Designing a minibinder for a Blastococcus STAS domain-containing protein

Target sequence: MPGADATALSVEVRRDGDRPVVAASGELDVLGRELLDAVLSHVRETHSGVVAVDLSGVSFVDSHGLAPALGADVVLVAASPPVCRLLRLMGLPVPAMR

Starting minibinder sequence: SEEEELEELLEILSRLMKEFLKIAPKFGYHVAVSVDGRVTLLKDGEPLMSVGGEKAAAEAESEEEEIEELRELIKEMRKVLKEIREKAEAERQ

Structure prediction before any mutation:
Amino acid sequence: MPGADATALSVEVRRDGDRPVVAASGELDVLGRELLDAVLSHVRETHSGVVAVDLSGVSFVDSHGLAPALGADVVLVAASPPVCRLLRLMGLPVPAMR
Amino acid sequence: SEEEELEELLEILSRLMKEFLKIAPKFGYHVAVSVDGRVTLLKDGEPLMSVGGEKAAAEAESEEEEIEELRELIKEMRKVLKEIREKAEAERQ
């Protein structure tokens, strides 16, 4: 069995210029979504523009967990291979490689 | 060719996935992808079916097996959509 929080998502907030970047790593499932939603809500208390989301550290994603990154008030700036594959299966654009 | 069939199935799956993810989550269905590329259909957080991953990428025979797995995934997703639509109609009665 993985460690106590091996399935838990980690979320960090950093800045890219004036824009906050919410970076997630680990498993983006129903539980991970709860944390991602909470952090995005917190960031939006102090930022009224588009918030960047970085999913390059995500090792597992389901369609429930991906939903916050697909909102109109965020921009997905990076995605790990499993996130890219789910986006392609959904017929959605994959973030540019940079 | 097998490459052409795989591409066609992936296009079918993409169109089906858009329709599937519009309604099936209301009934507890979700799709997950893991780091090894495996795609899993979930019901209420429990895996129903998985396709792909390291196994599918191994050999030339694995490409034929990948095609069969994609066909089964598409079939199962269509079955789920049919059951959801029938359940919704029956509740209207």

Every structure and outcome here reflects a prediction model's view of the interface rather than a laboratory measurement.

1. Leu13→Pro changes a residue in the binder's first helix that packs against target Leu89. Compared with the reference (the best design so far, here the starting sequence), its predicted effect on binding is unfavorable. Proline keeps no consistent contact with the target. It also lacks the backbone NH that a helix needs, so it may distort this segment.

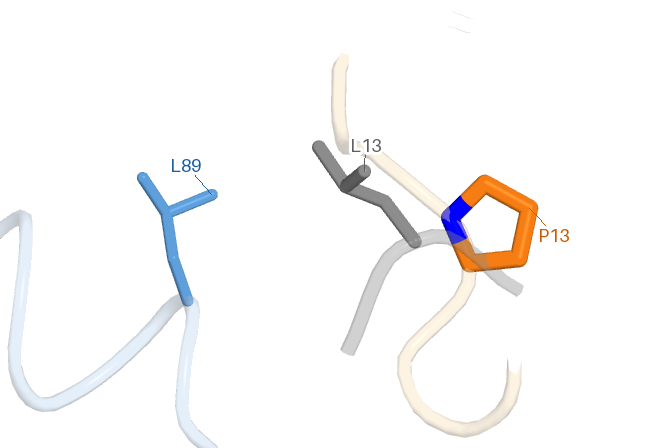
Leu13→Pro beside target Leu89, with the old side chain gray, the new one orange and target residues blue. The close-ups each come from a single predicted structure, whose polar contacts are dashed; only those that persist from model to model count as bonds in the text.

2. Val33→Ile alters the binder's first strand, where valine hydrogen-bonds backbone to backbone with target Val61 and packs against target Pro82, Arg85 and Leu86. The resulting binder is predicted to be looser than the reference. No reliable bound arrangement emerges. Isoleucine is only one carbon larger, which suggests there is little spare room here.

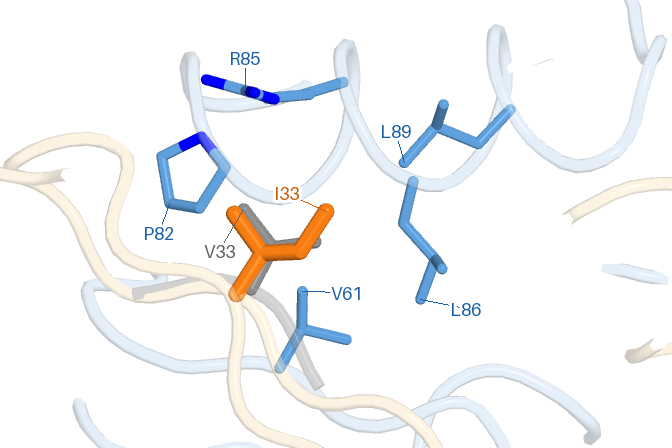
Val33→Ile with target Val61, Pro82, Arg85, Leu86 and Leu89.

3. Leu13→Phe + Lys18→Thr replaces helix residues that rest on target Leu89 and Met90, respectively. This variant is expected to bind less strongly. Phe13 still meets Leu89, but Thr18 only grazes Met90. Threonine's shorter reach and weaker helix preference could be responsible, as could the bulk of the ring.

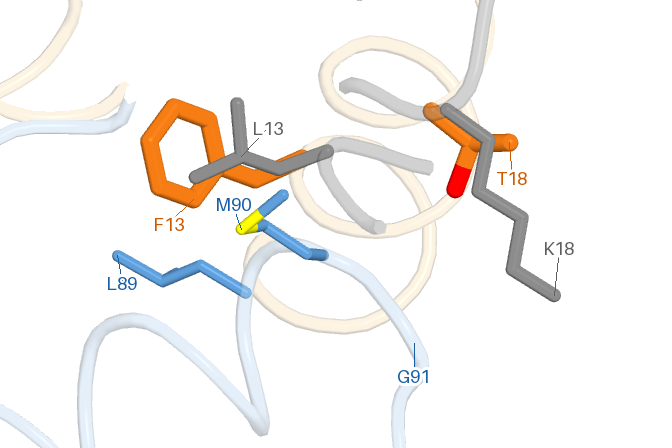
Leu13→Phe + Lys18→Thr with target Leu89, Met90 and Gly91.

4. Ser14→Ala removes a hydroxyl from a helix residue that brushes target Arg88, Leu89 and Gly91. The predicted effect is favorable, and this variant becomes the reference. Ala14 lightly touches target Leu89, Met90 and Gly91, while binder Lys18 loses its packing on Met90 and binder His30 its hydrogen bond to target Ser63. The contacts hardly explain the gain, but alanine may stabilize the helix and suit its nonpolar neighbors better.

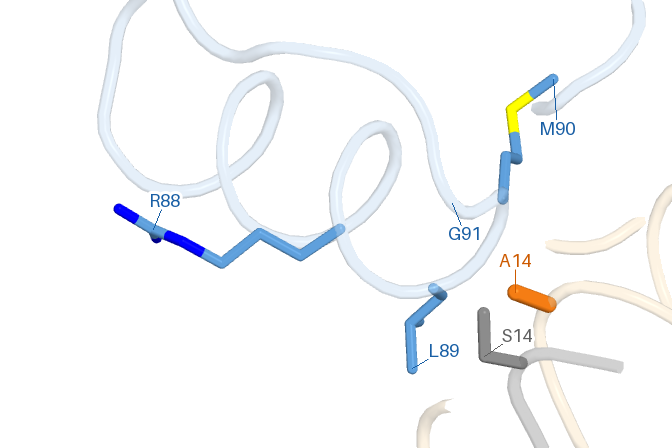
Ser14→Ala with target Arg88, Leu89, Met90 and Gly91.

5. Val33→Pro returns to the valine that pairs with target Val61 and nestles against Pro82, Arg85 and Leu86. The model predicts a much looser binder than the reference. It cannot place the binder with confidence. Proline cannot donate a backbone hydrogen bond and fits poorly in a strand, so it probably disrupts the pairing.

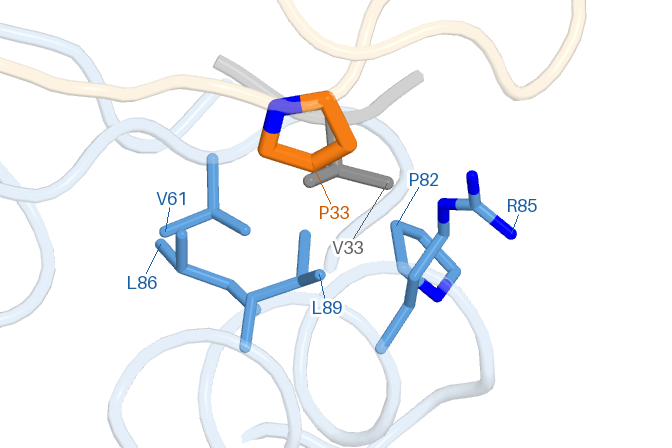
Val33→Pro with target Val61, Pro82, Arg85, Leu86 and Leu89.

6. His30→Tyr + Val35→Lys changes both ends of the binder's first strand: His30 lies against target His64, and Val35, in the following loop, forms a backbone hydrogen bond with target Ser59. This variant is expected to bind more strongly, and both substitutions are carried forward. Tyr30 stays against His64, while Lys35 keeps the backbone bond and adds packing on Ser59. The larger ring or the longer side chain may cover more target surface, but their contributions cannot be separated.

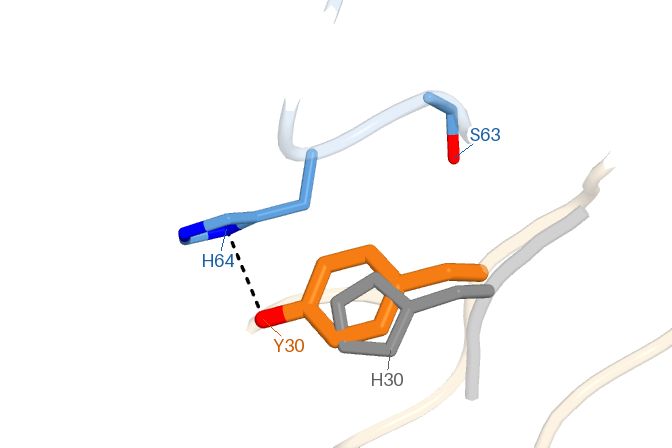
His30→Tyr with target Ser63 and His64.

7. Ala32→Thr enlarges a strand residue lying against target Phe60 and Asp62. The computed effect on binding is unfavorable. Thr32 keeps the same partners, binder Pro25 now meets target His64, and binder Glu69 forms a salt bridge with target Arg85. Extra contacts evidently do not guarantee a better prediction; perhaps the branched side chain crowds this spot.

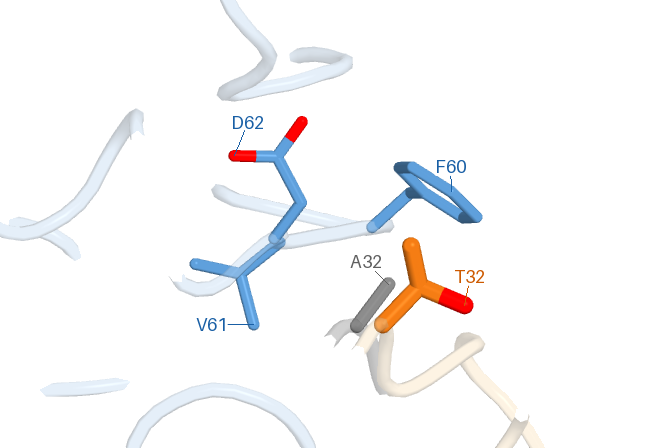
Ala32→Thr with target Phe60, Val61 and Asp62.

8. Leu10→Glu + Ser34→Ala combines a helix position that has no lasting target contact with a strand serine that packs on target Phe60. The resulting binder is predicted to be looser than the reference. Glu10 also stays clear of the target, and Ala34 only skims Ser59, Phe60 and Pro82. Reduced packing may matter, or losing the leucine may weaken the binder's own fold.

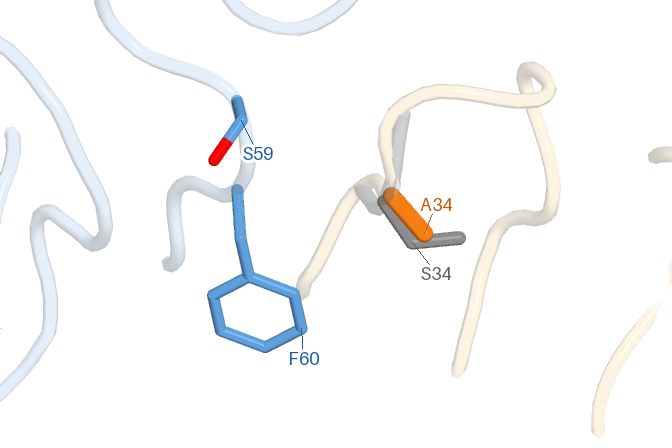
Ser34→Ala with target Ser59 and Phe60.

9. Met17→Phe + Ser34→Ile replaces a helix methionine that rests on target Leu89 and Met90, along with the serine on target Phe60. This variant is expected to bind much less strongly. Phe17 keeps both partners and reaches target Leu86, and Ile34 stays on Phe60, but binder Leu21 leaves target Ser63. The rigid ring might shift the helix, although the isoleucine could also be at fault.

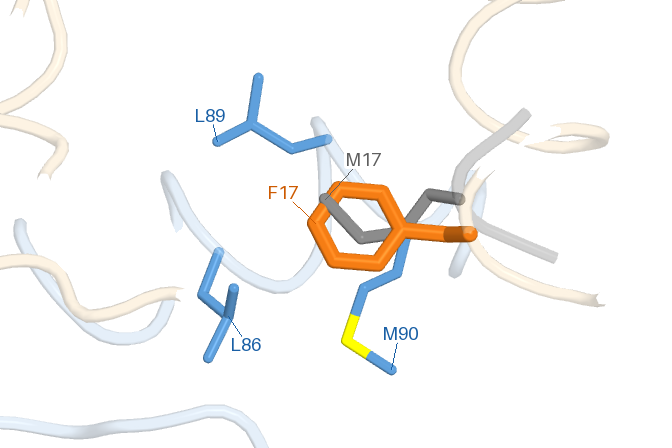
Met17→Phe with target Leu86, Leu89 and Met90.

10. Val33→Trp + Ser34→Tyr puts aromatic rings in place of the valine beside target Val61, Pro82, Arg85 and Leu86 and the serine on target Phe60. The predicted effect is strongly unfavorable. No dependable complex is found. Since even isoleucine fares poorly at position 33, tryptophan is probably too large, whatever the tyrosine contributes.

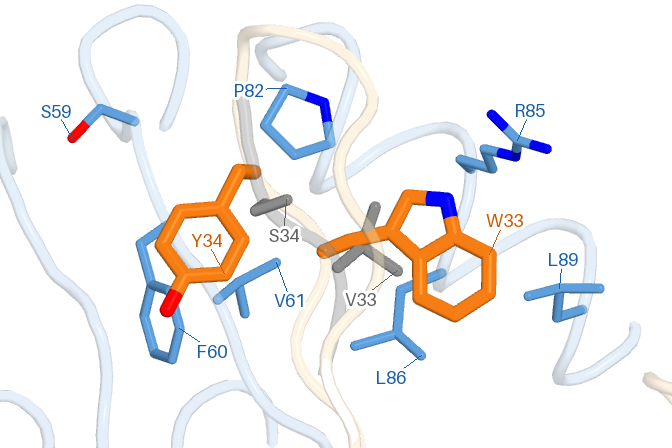
Val33→Trp + Ser34→Tyr with target residues including Phe60, Val61, Pro82, Arg85 and Leu86.

11. Met17→Leu + Tyr30→Asn changes the binder's contacts with target Leu89 and Met90 and with target His64, respectively. The model predicts a far looser binder than the reference. Leu17 retains both partners, Asn30 hydrogen-bonds to target Asp62, Ser63 and His64, and binder Pro25 gains contact with His64. Hydrogen bonds that merely replace those to water may not repay the loss of an aromatic ring, and leucine's branching could also fit less well than flexible methionine.

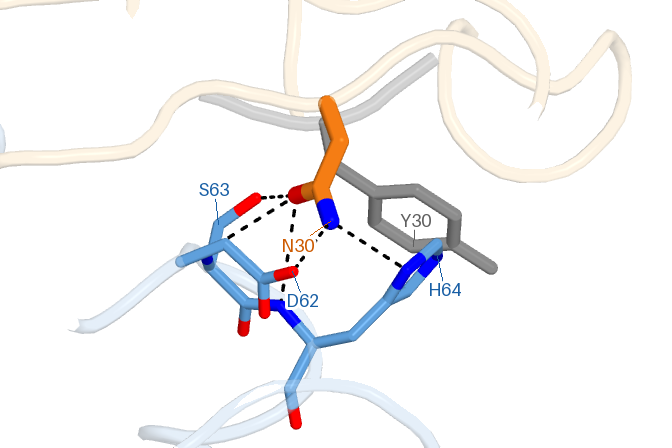
Tyr30→Asn with target Asp62, Ser63 and His64.

12. Val31→Gln + Ser34→Val alters a strand valine whose backbone hydrogen-bonds to target Ser63 and whose side chain meets target Leu86, plus the serine on target Phe60. This variant is expected to bind far less strongly. Its position on the target becomes uncertain. A long polar glutamine plausibly sits badly against Leu86, though neither substitution is tested alone.

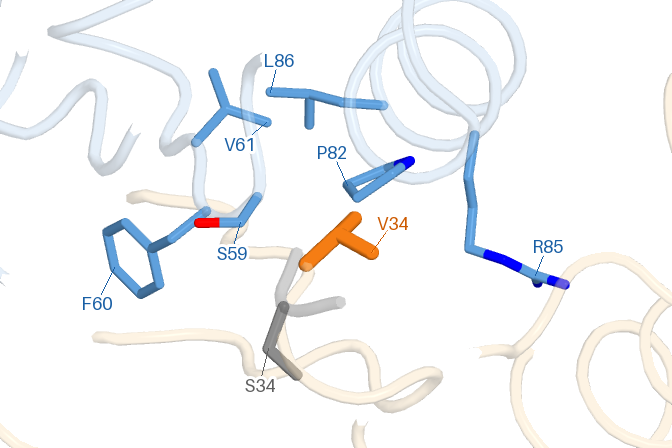
Ser34→Val with target residues including Ser59, Phe60, Val61 and Pro82.

13. Tyr30→Glu + Val31→Leu replaces the ring on target His64 and the valine that engages target Ser63 and Leu86. The computed effect is strongly unfavorable. Glu30 no longer packs on His64 and brings a negative charge close to target Asp62, which likely repels it. Leu31 preserves the hydrogen bonds to Ser63 but loses the Leu86 contact, so both substitutions may contribute.

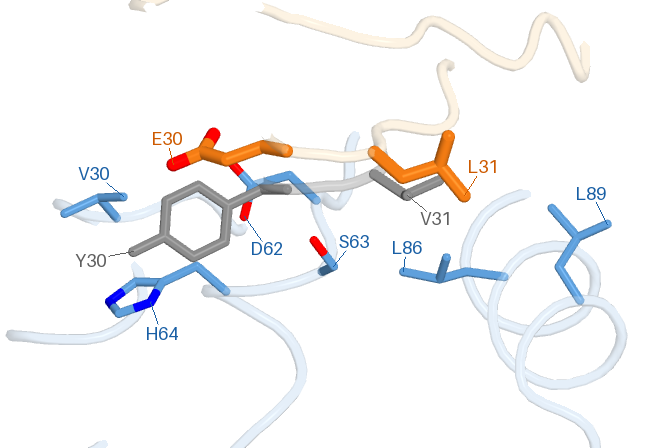
Tyr30→Glu + Val31→Leu with target residues including Asp62, Ser63, His64 and Leu86.

14. Gly37→Glu adds a side chain in the binder's second strand, where the backbone hydrogen-bonds to target Arg85. The resulting binder is predicted to be about as tight as the reference, which stays unchanged. Glu37 keeps that bond and packs against target Pro81 and Arg85. No salt bridge appears, and the added packing may be too peripheral to matter.

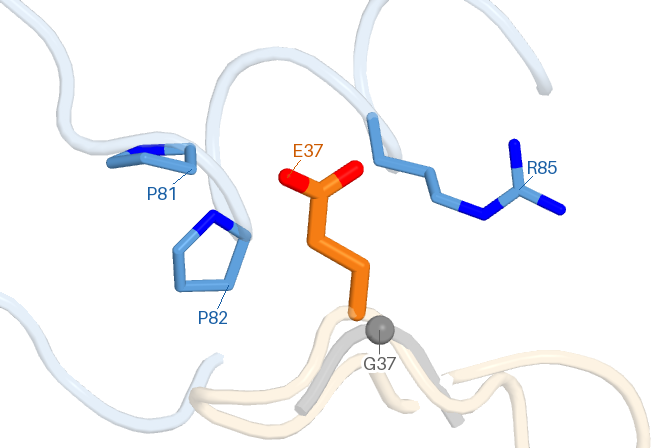
Gly37→Glu with target Pro81, Pro82 and Arg85.

15. Ala14→Asp places a charge on the helix residue that brushes target Leu89, Met90 and Gly91. This variant is expected to bind much less strongly. Asp14 only grazes target Arg88, Leu89 and Gly91, while binder Met17 loses target Met90 and binder Leu21 loses target Ser63. Aspartate favors helices poorly and is costly to shield from water, so it may unsettle the helix against this nonpolar patch.

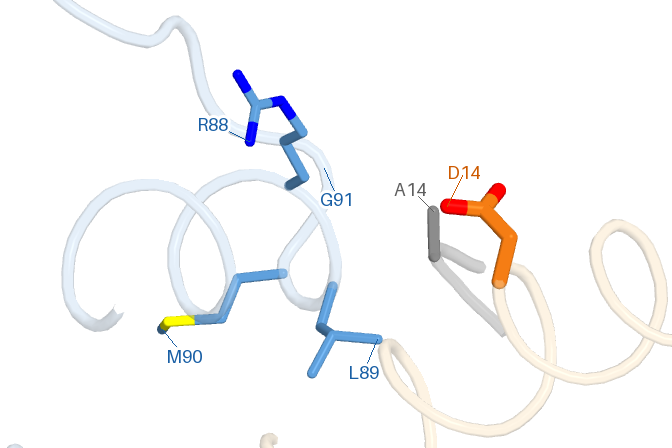
Ala14→Asp with target Arg88, Leu89, Met90 and Gly91.

16. Ala14→Ser + Ser34→Asn restores the original serine near target Leu89, Met90 and Gly91 and replaces the one on target Phe60. The predicted effect is unfavorable. Ser14 makes the same light contacts as alanine, and Asn34 only skims target Ser59, Phe60 and Pro82. This agrees with the earlier preference for alanine at position 14, leaving asparagine's share unknown.

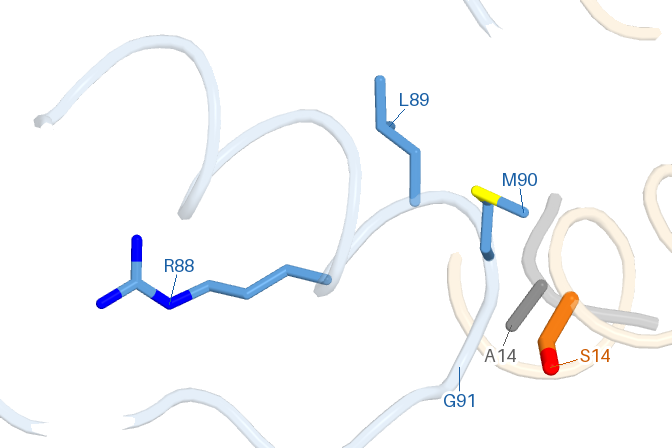
Ala14→Ser with target Arg88, Leu89, Met90 and Gly91.

17. Leu13→Met + Ser34→Asp changes the binder residues resting on target Leu89 and Phe60, respectively. The model predicts a tighter binder, which becomes the reference. Met13 stays on Leu89, Asp34 lightly touches target Ser59, Phe60 and Pro82, and binder Glu69 forms a salt bridge with target Arg85. Flexible methionine may settle better against Leu89, but neither substitution is isolated. The salt bridge also appears in the unfavorable Ala32→Thr variant, so it is an incomplete explanation at best.

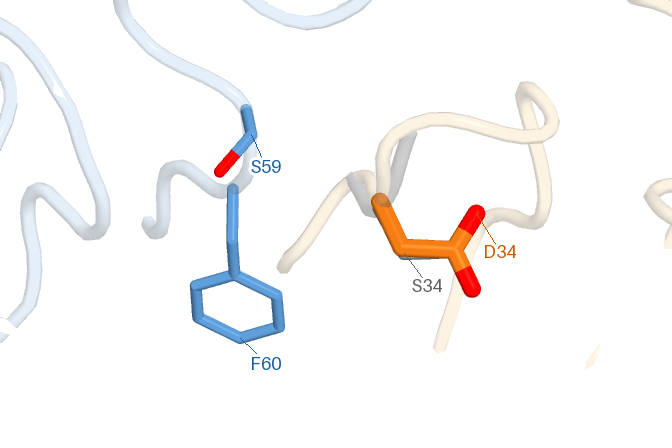
Ser34→Asp with target Ser59 and Phe60.

18. Val31→Trp enlarges the strand residue that hydrogen-bonds to target Ser63 and packs on target Leu86. This variant is expected to bind less strongly. The hydrogen bonds survive, but the Leu86 contact disappears. Binder Met17 and Leu21 lose target Leu89 and Ser63, respectively, while binder Leu73 gains Leu89. The bulky ring probably forces the surrounding helices to repack.

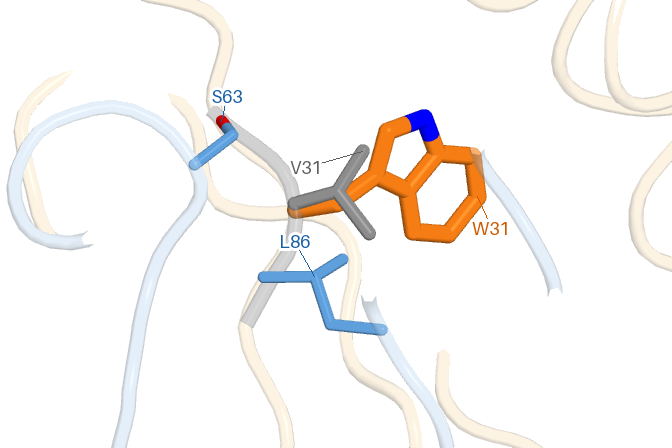
Val31→Trp with target Ser63 and Leu86.

The best design overall is variant 17, which carries Leu13→Met + Ser14→Ala + His30→Tyr + Ser34→Asp + Val35→Lys. Its interface is modelled with confidence, and it is predicted to bind much more strongly than the starting design.

Final minibinder sequence: SEEEELEELLEIMARLMKEFLKIAPKFGYYVAVDKDGRVTLLKDGEPLMSVGGEKAAAEAESEEEEIEELRELIKEMRKVLKEIREKAEAERQ

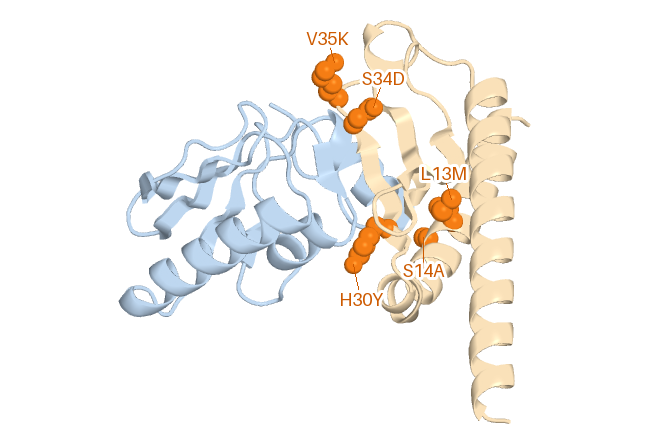
The final complex, with the target pale blue, the binder pale orange and side chains that differ from the start shown as orange spheres.

The predictions favor a binder that lays a strand alongside target residues Ser59 to Ser63, held by backbone hydrogen bonds from binder positions 31, 33 and 35. Compact side chains suit its center: valine at 31 against target Leu86, alanine at 32 against target Phe60 and Asp62, and valine at 33 against target Pro82, Arg85 and Leu86. At its ends, they favor an aromatic Tyr30 on target His64 together with Lys35 on target Ser59. Position 34 accepts aspartate, but its own preference is unresolved because it never changes alone.

Target Leu89 and Met90 call for nonpolar cover, supplied in the best model by flexible methionines at binder positions 13 and 17, with a small alanine at 14. Binder Leu21 rests on target Ser63, Val39 on target Arg85 and Leu89, and Glu69 pairs with Arg85. The predictions argue against proline at 13 or 33, larger side chains at 31 through 33, polar or charged residues at 14, and probably a negative charge at 30, next to target Asp62.